# Redesigning an antibody Fv against a bacterial thioredoxin-like protein

The target is a bacterial thioredoxin-like fold domain-containing protein: MIIKVVGTGCARCAEAENIVTTAVRETGGTATVEKVTDLKEMMLLGIMSTPAVVIDGRVMCAGRVPSGREAREWVAGGAAP

The starting binder is an antibody Fv: VH: QVQLQESGPGLVKPSETLSLTCTVSGFSIEYFFWHWVRQAPGKGLEWLGVIIDADNTYYNTPFTSRLTISVDTSKNQFSLKLSSVTAADTAVYYCARAGDMAFEHWGQGTLVTVSS VL: EIVLTQSPDFQSVTPKEKVTITCRASQSVGTRLHWYQQKPDQSPKLLIKHASTLHSGIPSRFSGSGSGTDFTLTINSLEAEDAATYYCQQTKGLPFTFGQGTKLEIK

Predicted starting complex, target first:
Amino acid sequence: MIIKVVGTGCARCAEAENIVTTAVRETGGTATVEKVTDLKEMMLLGIMSTPAVVIDGRVMCAGRVPSGREAREWVAGGAAP
Amino acid sequence: QVQLQESGPGLVKPSETLSLTCTVSGFSIEYFFWHWVRQAPGKGLEWLGVIIDADNTYYNTPFTSRLTISVDTSKNQFSLKLSSVTAADTAVYYCARAGDMAFEHWGQGTLVTVSS
Amino acid sequence: EIVLTQSPDFQSVTPKEKVTITCRASQSVGTRLHWYQQKPDQSPKLLIKHASTLHSGIPSRFSGSGSGTDFTLTINSLEAEDAATYYCQQTKGLPFTFGQGTKLEIK
């Protein structure tokens, strides 16, 4: 599982990253968390707002910070956007 | 409820800089990608570029040396400057916001004429 | 750069007819192709996003289809208010590009 946290480093982007990394730690998962800050890569992923979370190529949220509950559900394999 | 409105001078002399501002209301300019598009009279739509923030812009190839897009979050505005203009830069200029990749929100457009 | 070629450039149409407009991409854009309607002295208006998804508030007589390089906008039972210029746009790659436009006029 590859989780991409998409954003330009703003406070909400940092919060989204923290929530996702916490969810991975809490579930004991082996997911890889990557930051995406490059505009061309964001467009290739289909992201037009930040922060965003992309899991295995699927956009889980964009233009908002996910909840801790959502993030845990996504990491546990119950992913629905 | 999201509204975009272009503003700036409608007449610009050749070789000078065209300068426009897009004012965003009903929504915070932060967290979204903001675009400029133009349309020469009787012609099609031409995408100019996009901005997220001061460090994240992309300009269409013909404009890379002349175009600057900037954002002012304190005023909820983003701006366009196009230097060294000629008559070929006469167009209606639109600001736009993409939602789900498509351009769902457009300004009303402002005509800029480049003439002596 | 991905070039979008529309066909036809111009079409004179009769109300209640079915109208089709095509857009061909110089390389695959997947489903990242969108359609806009523009009436004189107005801003473009989004009709169809992601090749086939009708935008909120757009009449159901409009539909879109295709993927990859070949796309079609269909107006099923044309109305007089549909006289406008139609543009396709790709957002697969930067720079974003538009087709040259298709102008529909009422006979």

Residues are numbered sequentially along each chain, not by an antibody scheme. All structures and binding outcomes here are computed predictions, and none comes from an experiment.

The site centers on a target helix carrying Leu39, Lys40, Met42, Met43 and Leu44, and the following loop from Gly46 to Thr50. Heavy-chain Phe33 lies across this methionine-rich surface, while heavy-chain Ala98 and Met101 meet the loop. Light-chain Arg32, Leu94 and Phe96 engage the helix. Each step mutates the best design so far, called the incumbent.

## Step 1: heavy-chain Met101Tyr

Heavy-chain Met101Tyr comes out behind in the prediction. The methionine, in CDR-H3, rests against target Gly46 and Met48, whereas the tyrosine variant has no reliable bound pose. A rigid phenol may fit this loop less well than a flexible thioether.

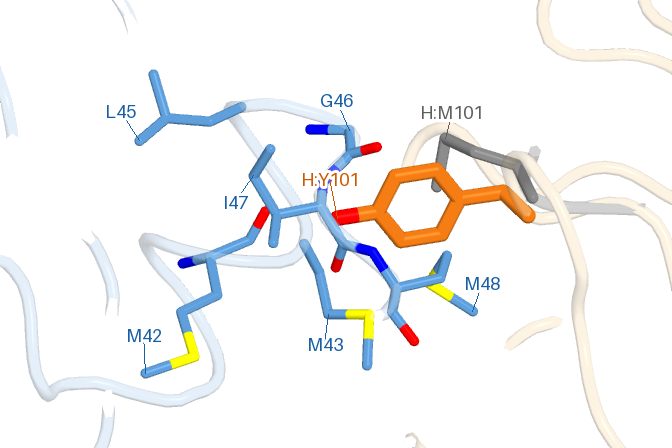
Heavy-chain Met101Tyr is overlaid on the earlier pose, with the old side chain gray, the new one orange, and target Met42, Met43 and Leu45 through Met48 blue. Only one of the repeated predictions is pictured each time, with dashes for its possible hydrogen bonds; the description keeps to bonds found in a majority of the models.

## Step 2: light-chain Arg32Asn and Lys92Leu

Together, light-chain Arg32Asn and Lys92Leu are expected to hurt. The arginine in CDR-L1 hydrogen bonds to the backbone of target Met43 and Leu44, while the lysine in CDR-L3 has no lasting contact. The variant cannot be placed with confidence. Asparagine may be too short to reach that backbone, though this step cannot separate the mutations.

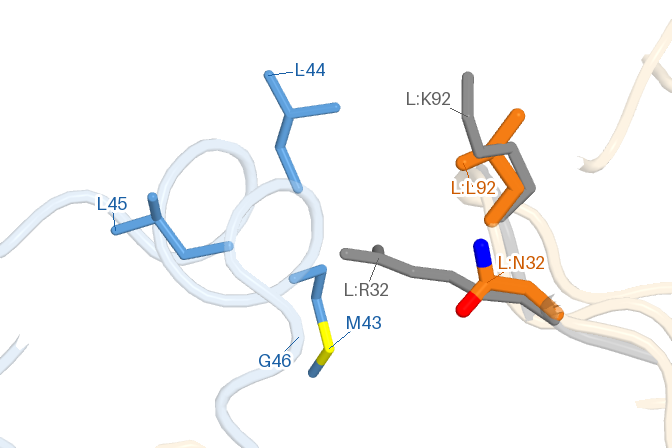
Light-chain Arg32Asn and Lys92Leu are overlaid on the earlier pose beside target Met43 through Gly46.

## Step 3: heavy-chain Phe32Arg

Heavy-chain Phe32Arg leaves the prediction about level, so the incumbent stays. In CDR-H1, the phenylalanine leans on target Ser49, but arginine only grazes it and Met48. Heavy-chain Phe33 also loses target Ile47 and Thr50, and heavy-chain Ile52 loses target Leu39. The contacts do not explain why these losses are tolerated.

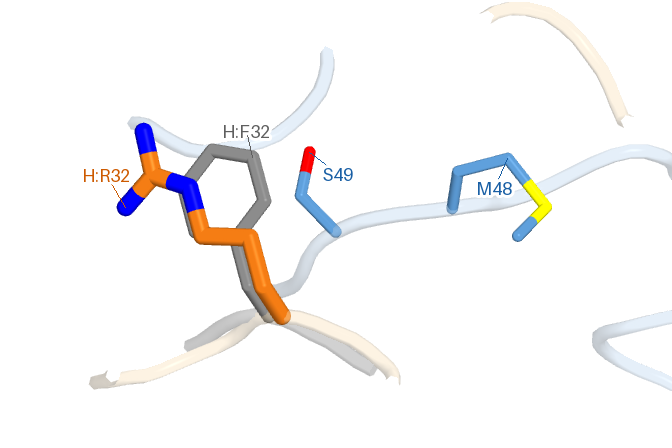
Heavy-chain Phe32Arg is shown with target Met48 and Ser49.

## Step 4: heavy-chain Met101Trp and light-chain Leu94Asp

Pairing heavy-chain Met101Trp with light-chain Leu94Asp makes little predicted difference, and neither is kept. Tryptophan holds on to target Gly46 and exchanges Met48 for Val59. The aspartate, in CDR-L3, forms a salt bridge with target Lys40 but gives up the leucine's contact with Met43.

Nearby, target Met43 passes from heavy-chain Phe33 to heavy-chain Trp47, and heavy-chain Tyr58 picks up target Leu39. The gains and losses may simply cancel.

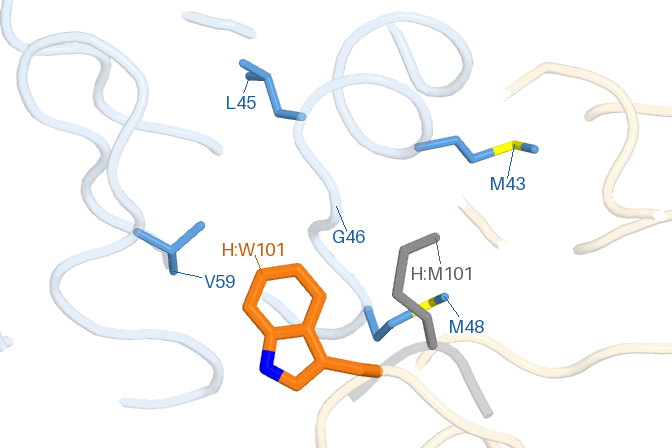
Heavy-chain Met101Trp appears with target Met43, Leu45, Gly46, Met48 and Val59.

## Step 5: heavy-chain Ala98Phe and Met101Tyr

Heavy-chain Ala98Phe with Met101Tyr comes out far behind in the prediction. Both original CDR-H3 residues touch target Met48, and no convincing pose emerges with rings in their place. The setback is larger than for the tyrosine alone, which suggests that phenylalanine crowds a space suited to alanine.

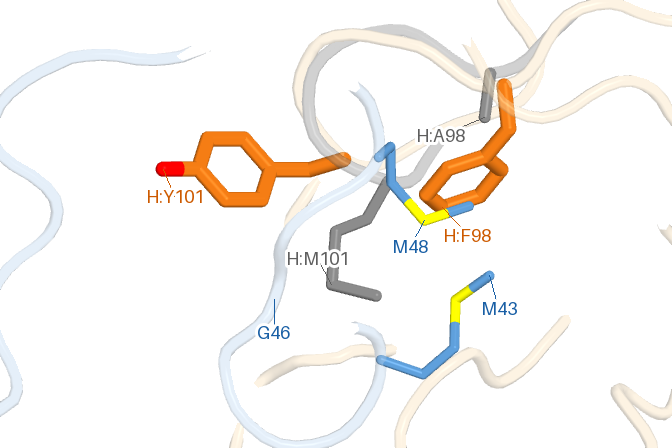
Heavy-chain Ala98Phe and Met101Tyr are overlaid on the earlier pose near target Met43, Gly46 and Met48.

## Step 6: heavy-chain Thr57Lys

Heavy-chain Thr57Lys is expected neither to help nor to hurt, and is not carried forward. Both side chains merely brush target Leu39 from CDR-H2, although heavy-chain Phe33 loses target Thr50. The position seems peripheral enough to accept a long, charged residue.

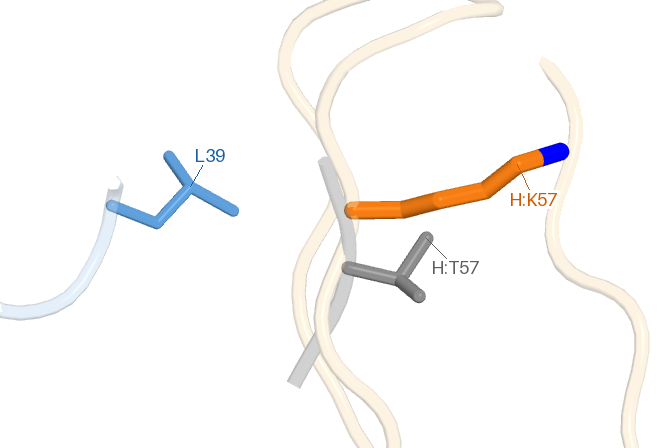
Heavy-chain Thr57Lys is shown beside target Leu39.

## Step 7: heavy-chain Tyr58Arg and Ala98Ile

The combination of heavy-chain Tyr58Arg and Ala98Ile is expected to hurt badly. In the incumbent, the CDR-H2 tyrosine lies against target Lys40 and the alanine against target Met48. The variant's placement is uncertain. Arginine could repel the lysine, and branched isoleucine could crowd the methionine, but either might account for the result.

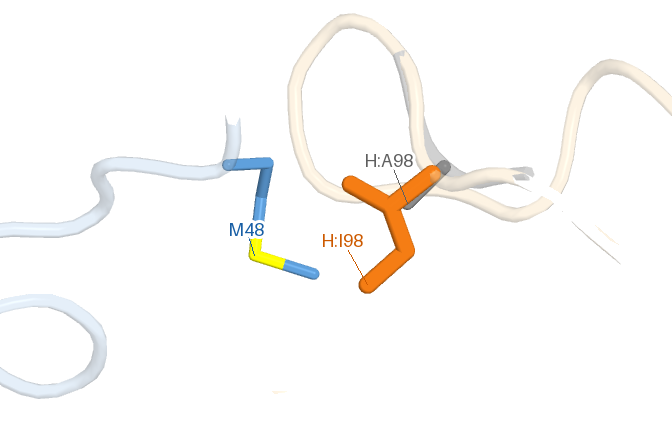
Heavy-chain Ala98Ile is overlaid on the earlier pose next to target Met48.

## Step 8: light-chain Arg32Tyr

With light-chain Arg32Tyr, the design falls behind in the prediction. It has no dependable pose, and this time the mutation stands alone. Arginine's long, charged side chain is well suited to donating hydrogen bonds to backbone carbonyls near a helix end. Tyrosine probably cannot reproduce that hold on target Met43 and Leu44.

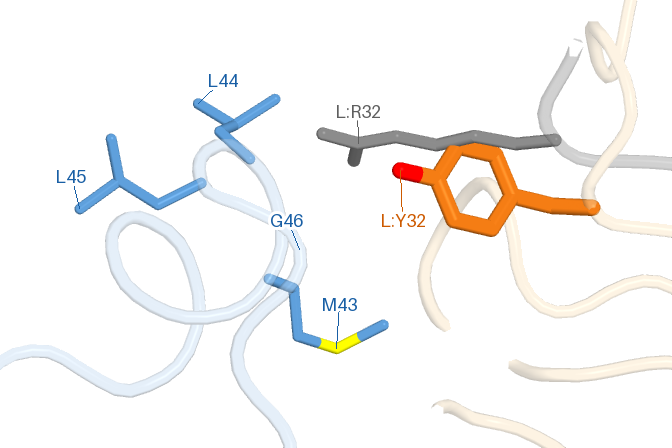
Light-chain Arg32Tyr appears with target Met43 through Gly46.

## Step 9: heavy-chain Thr57Ser and light-chain Arg32Leu

Heavy-chain Thr57Ser plus light-chain Arg32Leu comes out behind in the prediction, leaving the starting design as the incumbent. No trustworthy pose is found. The threonine only skims target Leu39, so the likelier cause is leucine, whose side chain cannot replace the arginine's hydrogen bonds to the target helix.

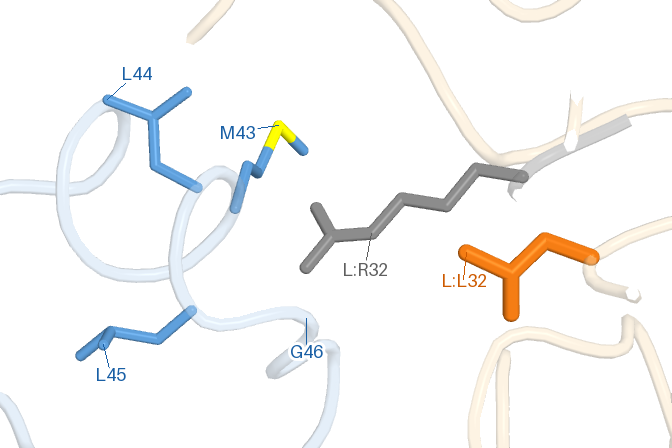
Light-chain Arg32Leu is shown with target Met43 through Gly46.

## Step 10: heavy-chain Phe32Tyr and light-chain Lys92Leu

Heavy-chain Phe32Tyr plus light-chain Lys92Leu comes out ahead in the prediction and becomes the incumbent. Tyrosine preserves the ring's contact with target Ser49. Leucine settles against target Leu44, where lysine had no stable partner. Elsewhere, heavy-chain Ile52 trades target Leu39 for Thr50, and light-chain Phe96 loses target Met48.

Burying one leucine against another is a plausible source of the gain, but neither mutation is tested alone. The same leucine appears in step 2, where losing light-chain Arg32 may have masked a benefit.

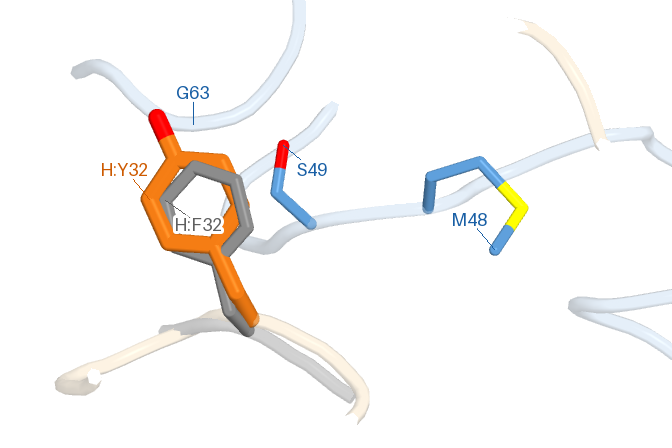
Heavy-chain Phe32Tyr appears with target Met48, Ser49 and Gly63.

## Step 11: heavy-chain Tyr32Lys and Ile52Leu

Heavy-chain Tyr32Lys and Ile52Leu roughly tie with the new incumbent in the prediction and are set aside. Lysine only grazes target Met48 and Ser49. In CDR-H2, leucine loosens the isoleucine's contacts with target Thr8 and Thr50. Heavy-chain Phe33 also loses its backbone hydrogen bond to target Met48 and its contact with Ser49. This thinner interface does not account for the level result.

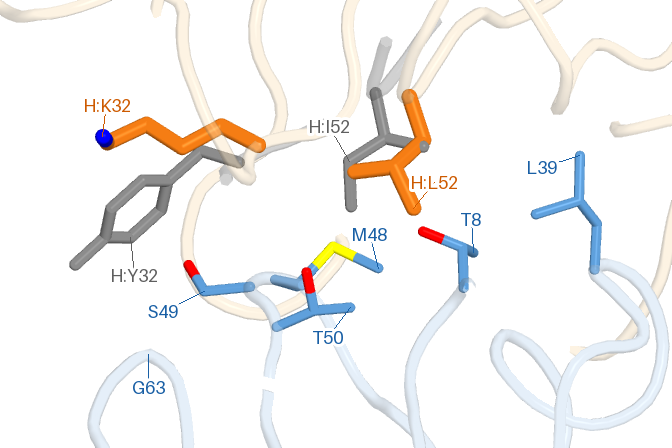
Heavy-chain Tyr32Lys and Ile52Leu are shown with target Thr8, Leu39, Met48 through Thr50, and Gly63.

## Step 12: heavy-chain Met101Ile and light-chain Thr91Val

Combining heavy-chain Met101Ile with light-chain Thr91Val is expected to hurt. In this incumbent the methionine reaches target Met43 as well as Gly46 and Met48, and isoleucine keeps only the latter pair. Valine, in CDR-L3, loses the threonine's faint touch on target Met43. Both mutations withdraw from the same residue, which may explain the decline.

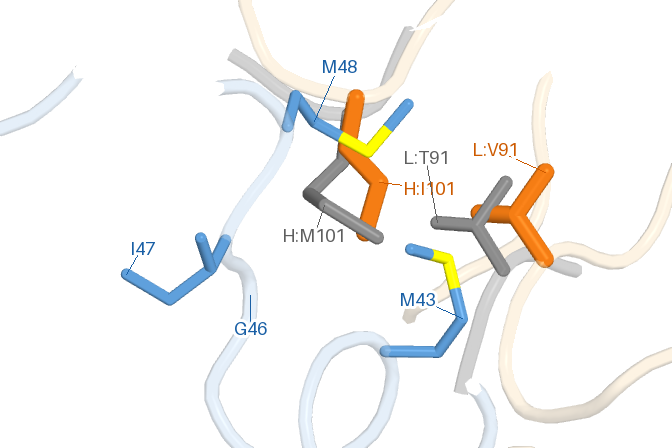
Heavy-chain Met101Ile and light-chain Thr91Val appear with target Met43 and Gly46 through Met48.

## Step 13: light-chain Gly93Thr

Light-chain Gly93Thr is expected to help, and it joins the incumbent. Neither residue makes a persistent target contact, and heavy-chain Phe33 loses target Ser49, so the contacts offer no explanation. One possibility is that replacing flexible glycine steadies CDR-L3 between light-chain Leu92 and Leu94, which both touch the target helix.

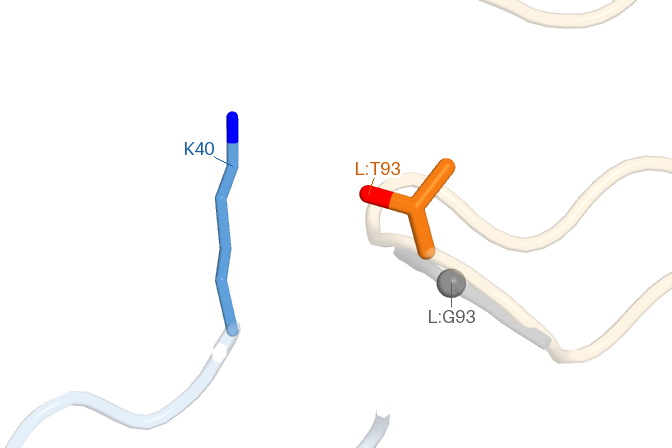
Light-chain Gly93Thr is shown with target Lys40.

## Step 14: heavy-chain Ile52Leu and Thr57Ile

With heavy-chain Ile52Leu and Thr57Ile, the prediction is essentially unchanged and the incumbent stands. Leucine loses target Thr8 and only brushes Thr50, while the new isoleucine skims target Leu39 just as threonine does. Added hydrophobicity at this edge appears to buy no closer packing.

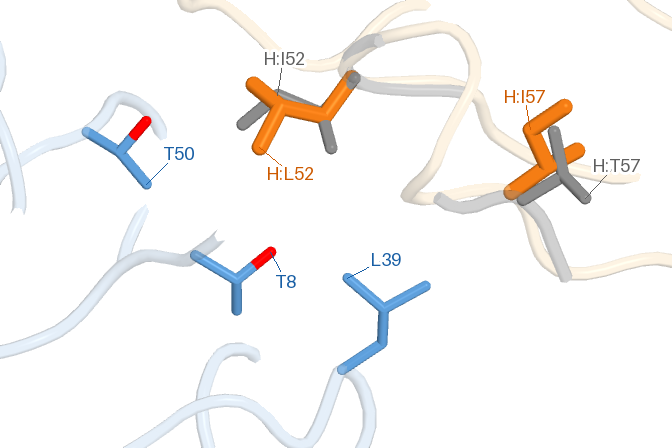
Heavy-chain Ile52Leu and Thr57Ile appear with target Thr8, Leu39 and Thr50.

## Step 15: heavy-chain Phe33Trp and Asn56His

Heavy-chain Phe33Trp and Asn56His land far behind in the prediction. Tryptophan keeps the phenylalanine's contacts with target Leu39, Met42, Met43 and Met48, and adds Ile47, Ser49 and Thr50. In CDR-H2, histidine retains the asparagine's contact with target Thr8 but loses Leu39.

The surroundings shift too. Heavy-chain Ile52 and Tyr58 gain target Leu39, and light-chain Phe96 regains target Met48. Meanwhile heavy-chain Ile52 loses target Thr50, heavy-chain Met101 loses target Met43, and light-chain Leu94 loses target Lys40. The larger ring may displace its neighbors, or histidine may be responsible. Either way, wider contact does not guarantee better predicted binding.

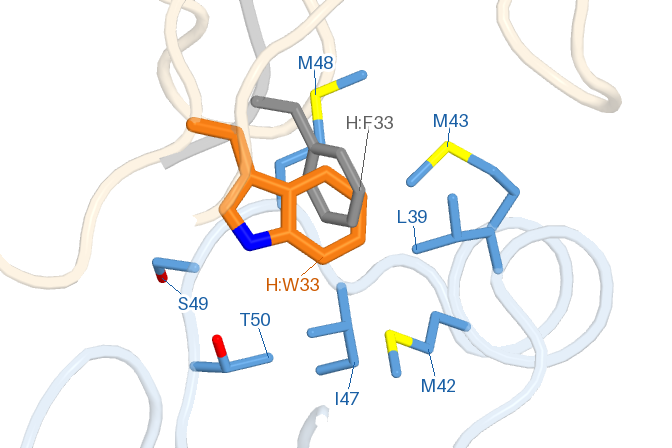
Heavy-chain Phe33Trp is shown with target Leu39, Met42, Met43 and Ile47 through Thr50.

## Step 16: heavy-chain Phe33Tyr

On its own, heavy-chain Phe33Tyr is expected to hurt severely. Phenylalanine sits among target Leu39, Met42, Met43 and Met48, and adding just a hydroxyl leaves the complex without a reliable pose. The likely cost is burying a polar group among nonpolar side chains with no good hydrogen-bond partner.

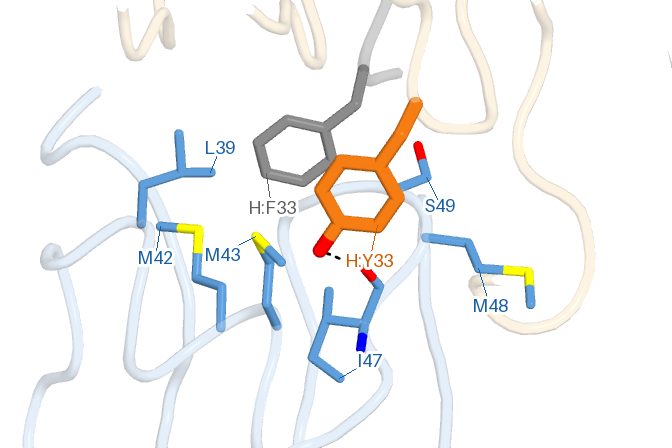
Heavy-chain Phe33Tyr appears with target Leu39, Met42, Met43 and Ile47 through Ser49.

## Step 17: heavy-chain Asn56Thr

Heavy-chain Asn56Thr comes out far behind in the prediction. Threonine touches target Thr8 and Leu39 as asparagine does, while heavy-chain Phe33 gains target Thr50 and heavy-chain Met101 loses target Met43. These modest shifts hardly explain so large a drop. Asparagine may support a CDR-H2 shape that other residues disturb, which would also fit the histidine in step 15.

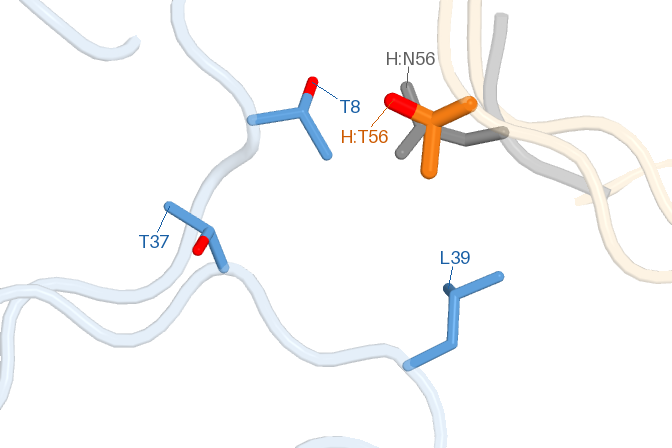
Heavy-chain Asn56Thr is shown with target Thr8, Thr37 and Leu39.

## The final design

The best design overall is the incumbent from step 13: VH: QVQLQESGPGLVKPSETLSLTCTVSGFSIEYYFWHWVRQAPGKGLEWLGVIIDADNTYYNTPFTSRLTISVDTSKNQFSLKLSSVTAADTAVYYCARAGDMAFEHWGQGTLVTVSS VL: EIVLTQSPDFQSVTPKEKVTITCRASQSVGTRLHWYQQKPDQSPKLLIKHASTLHSGIPSRFSGSGSGTDFTLTINSLEAEDAATYYCQQTLTLPFTFGQGTKLEIK

It carries heavy-chain Phe32Tyr with light-chain Lys92Leu and Gly93Thr. It comes out far ahead of the start in the prediction, and its interface is modelled with moderate confidence.

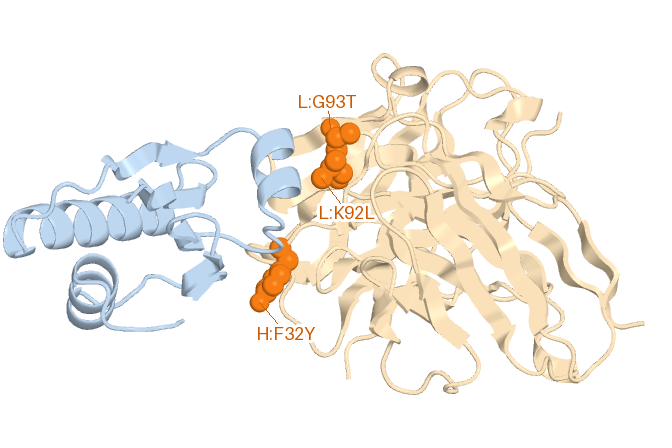
The final complex is shown with the target pale blue, the binder pale orange and the side chains that differ from the start as orange spheres.

## What this target wants from a binder

The predictions favor a nonpolar center bordered by hydrogen bonds. Heavy-chain Phe33 supplies a plain aromatic ring for the target's methionines, supported by flexible heavy-chain Met101 and, apparently, small heavy-chain Ala98. At the border, light-chain Arg32 bonds to the target helix backbone, heavy-chain Asp53 to target Thr8, and the backbone of heavy-chain Tyr31 to target Thr50. Heavy-chain Asn56 is worth keeping, although the reason is unclear.

Along the target helix, the favored design places hydrophobic light-chain Leu92, Leu94 and Phe96, with threonine preferred over glycine at light-chain position 93. Heavy-chain positions 32, 52 and 57 look more forgiving.

The predictions argue against tyrosine at heavy-chain positions 33 and 101, and against replacing light-chain Arg32 or heavy-chain Asn56. Tryptophan at heavy-chain position 33 and bulk at heavy-chain position 98 also look risky, though that evidence comes only from paired mutations.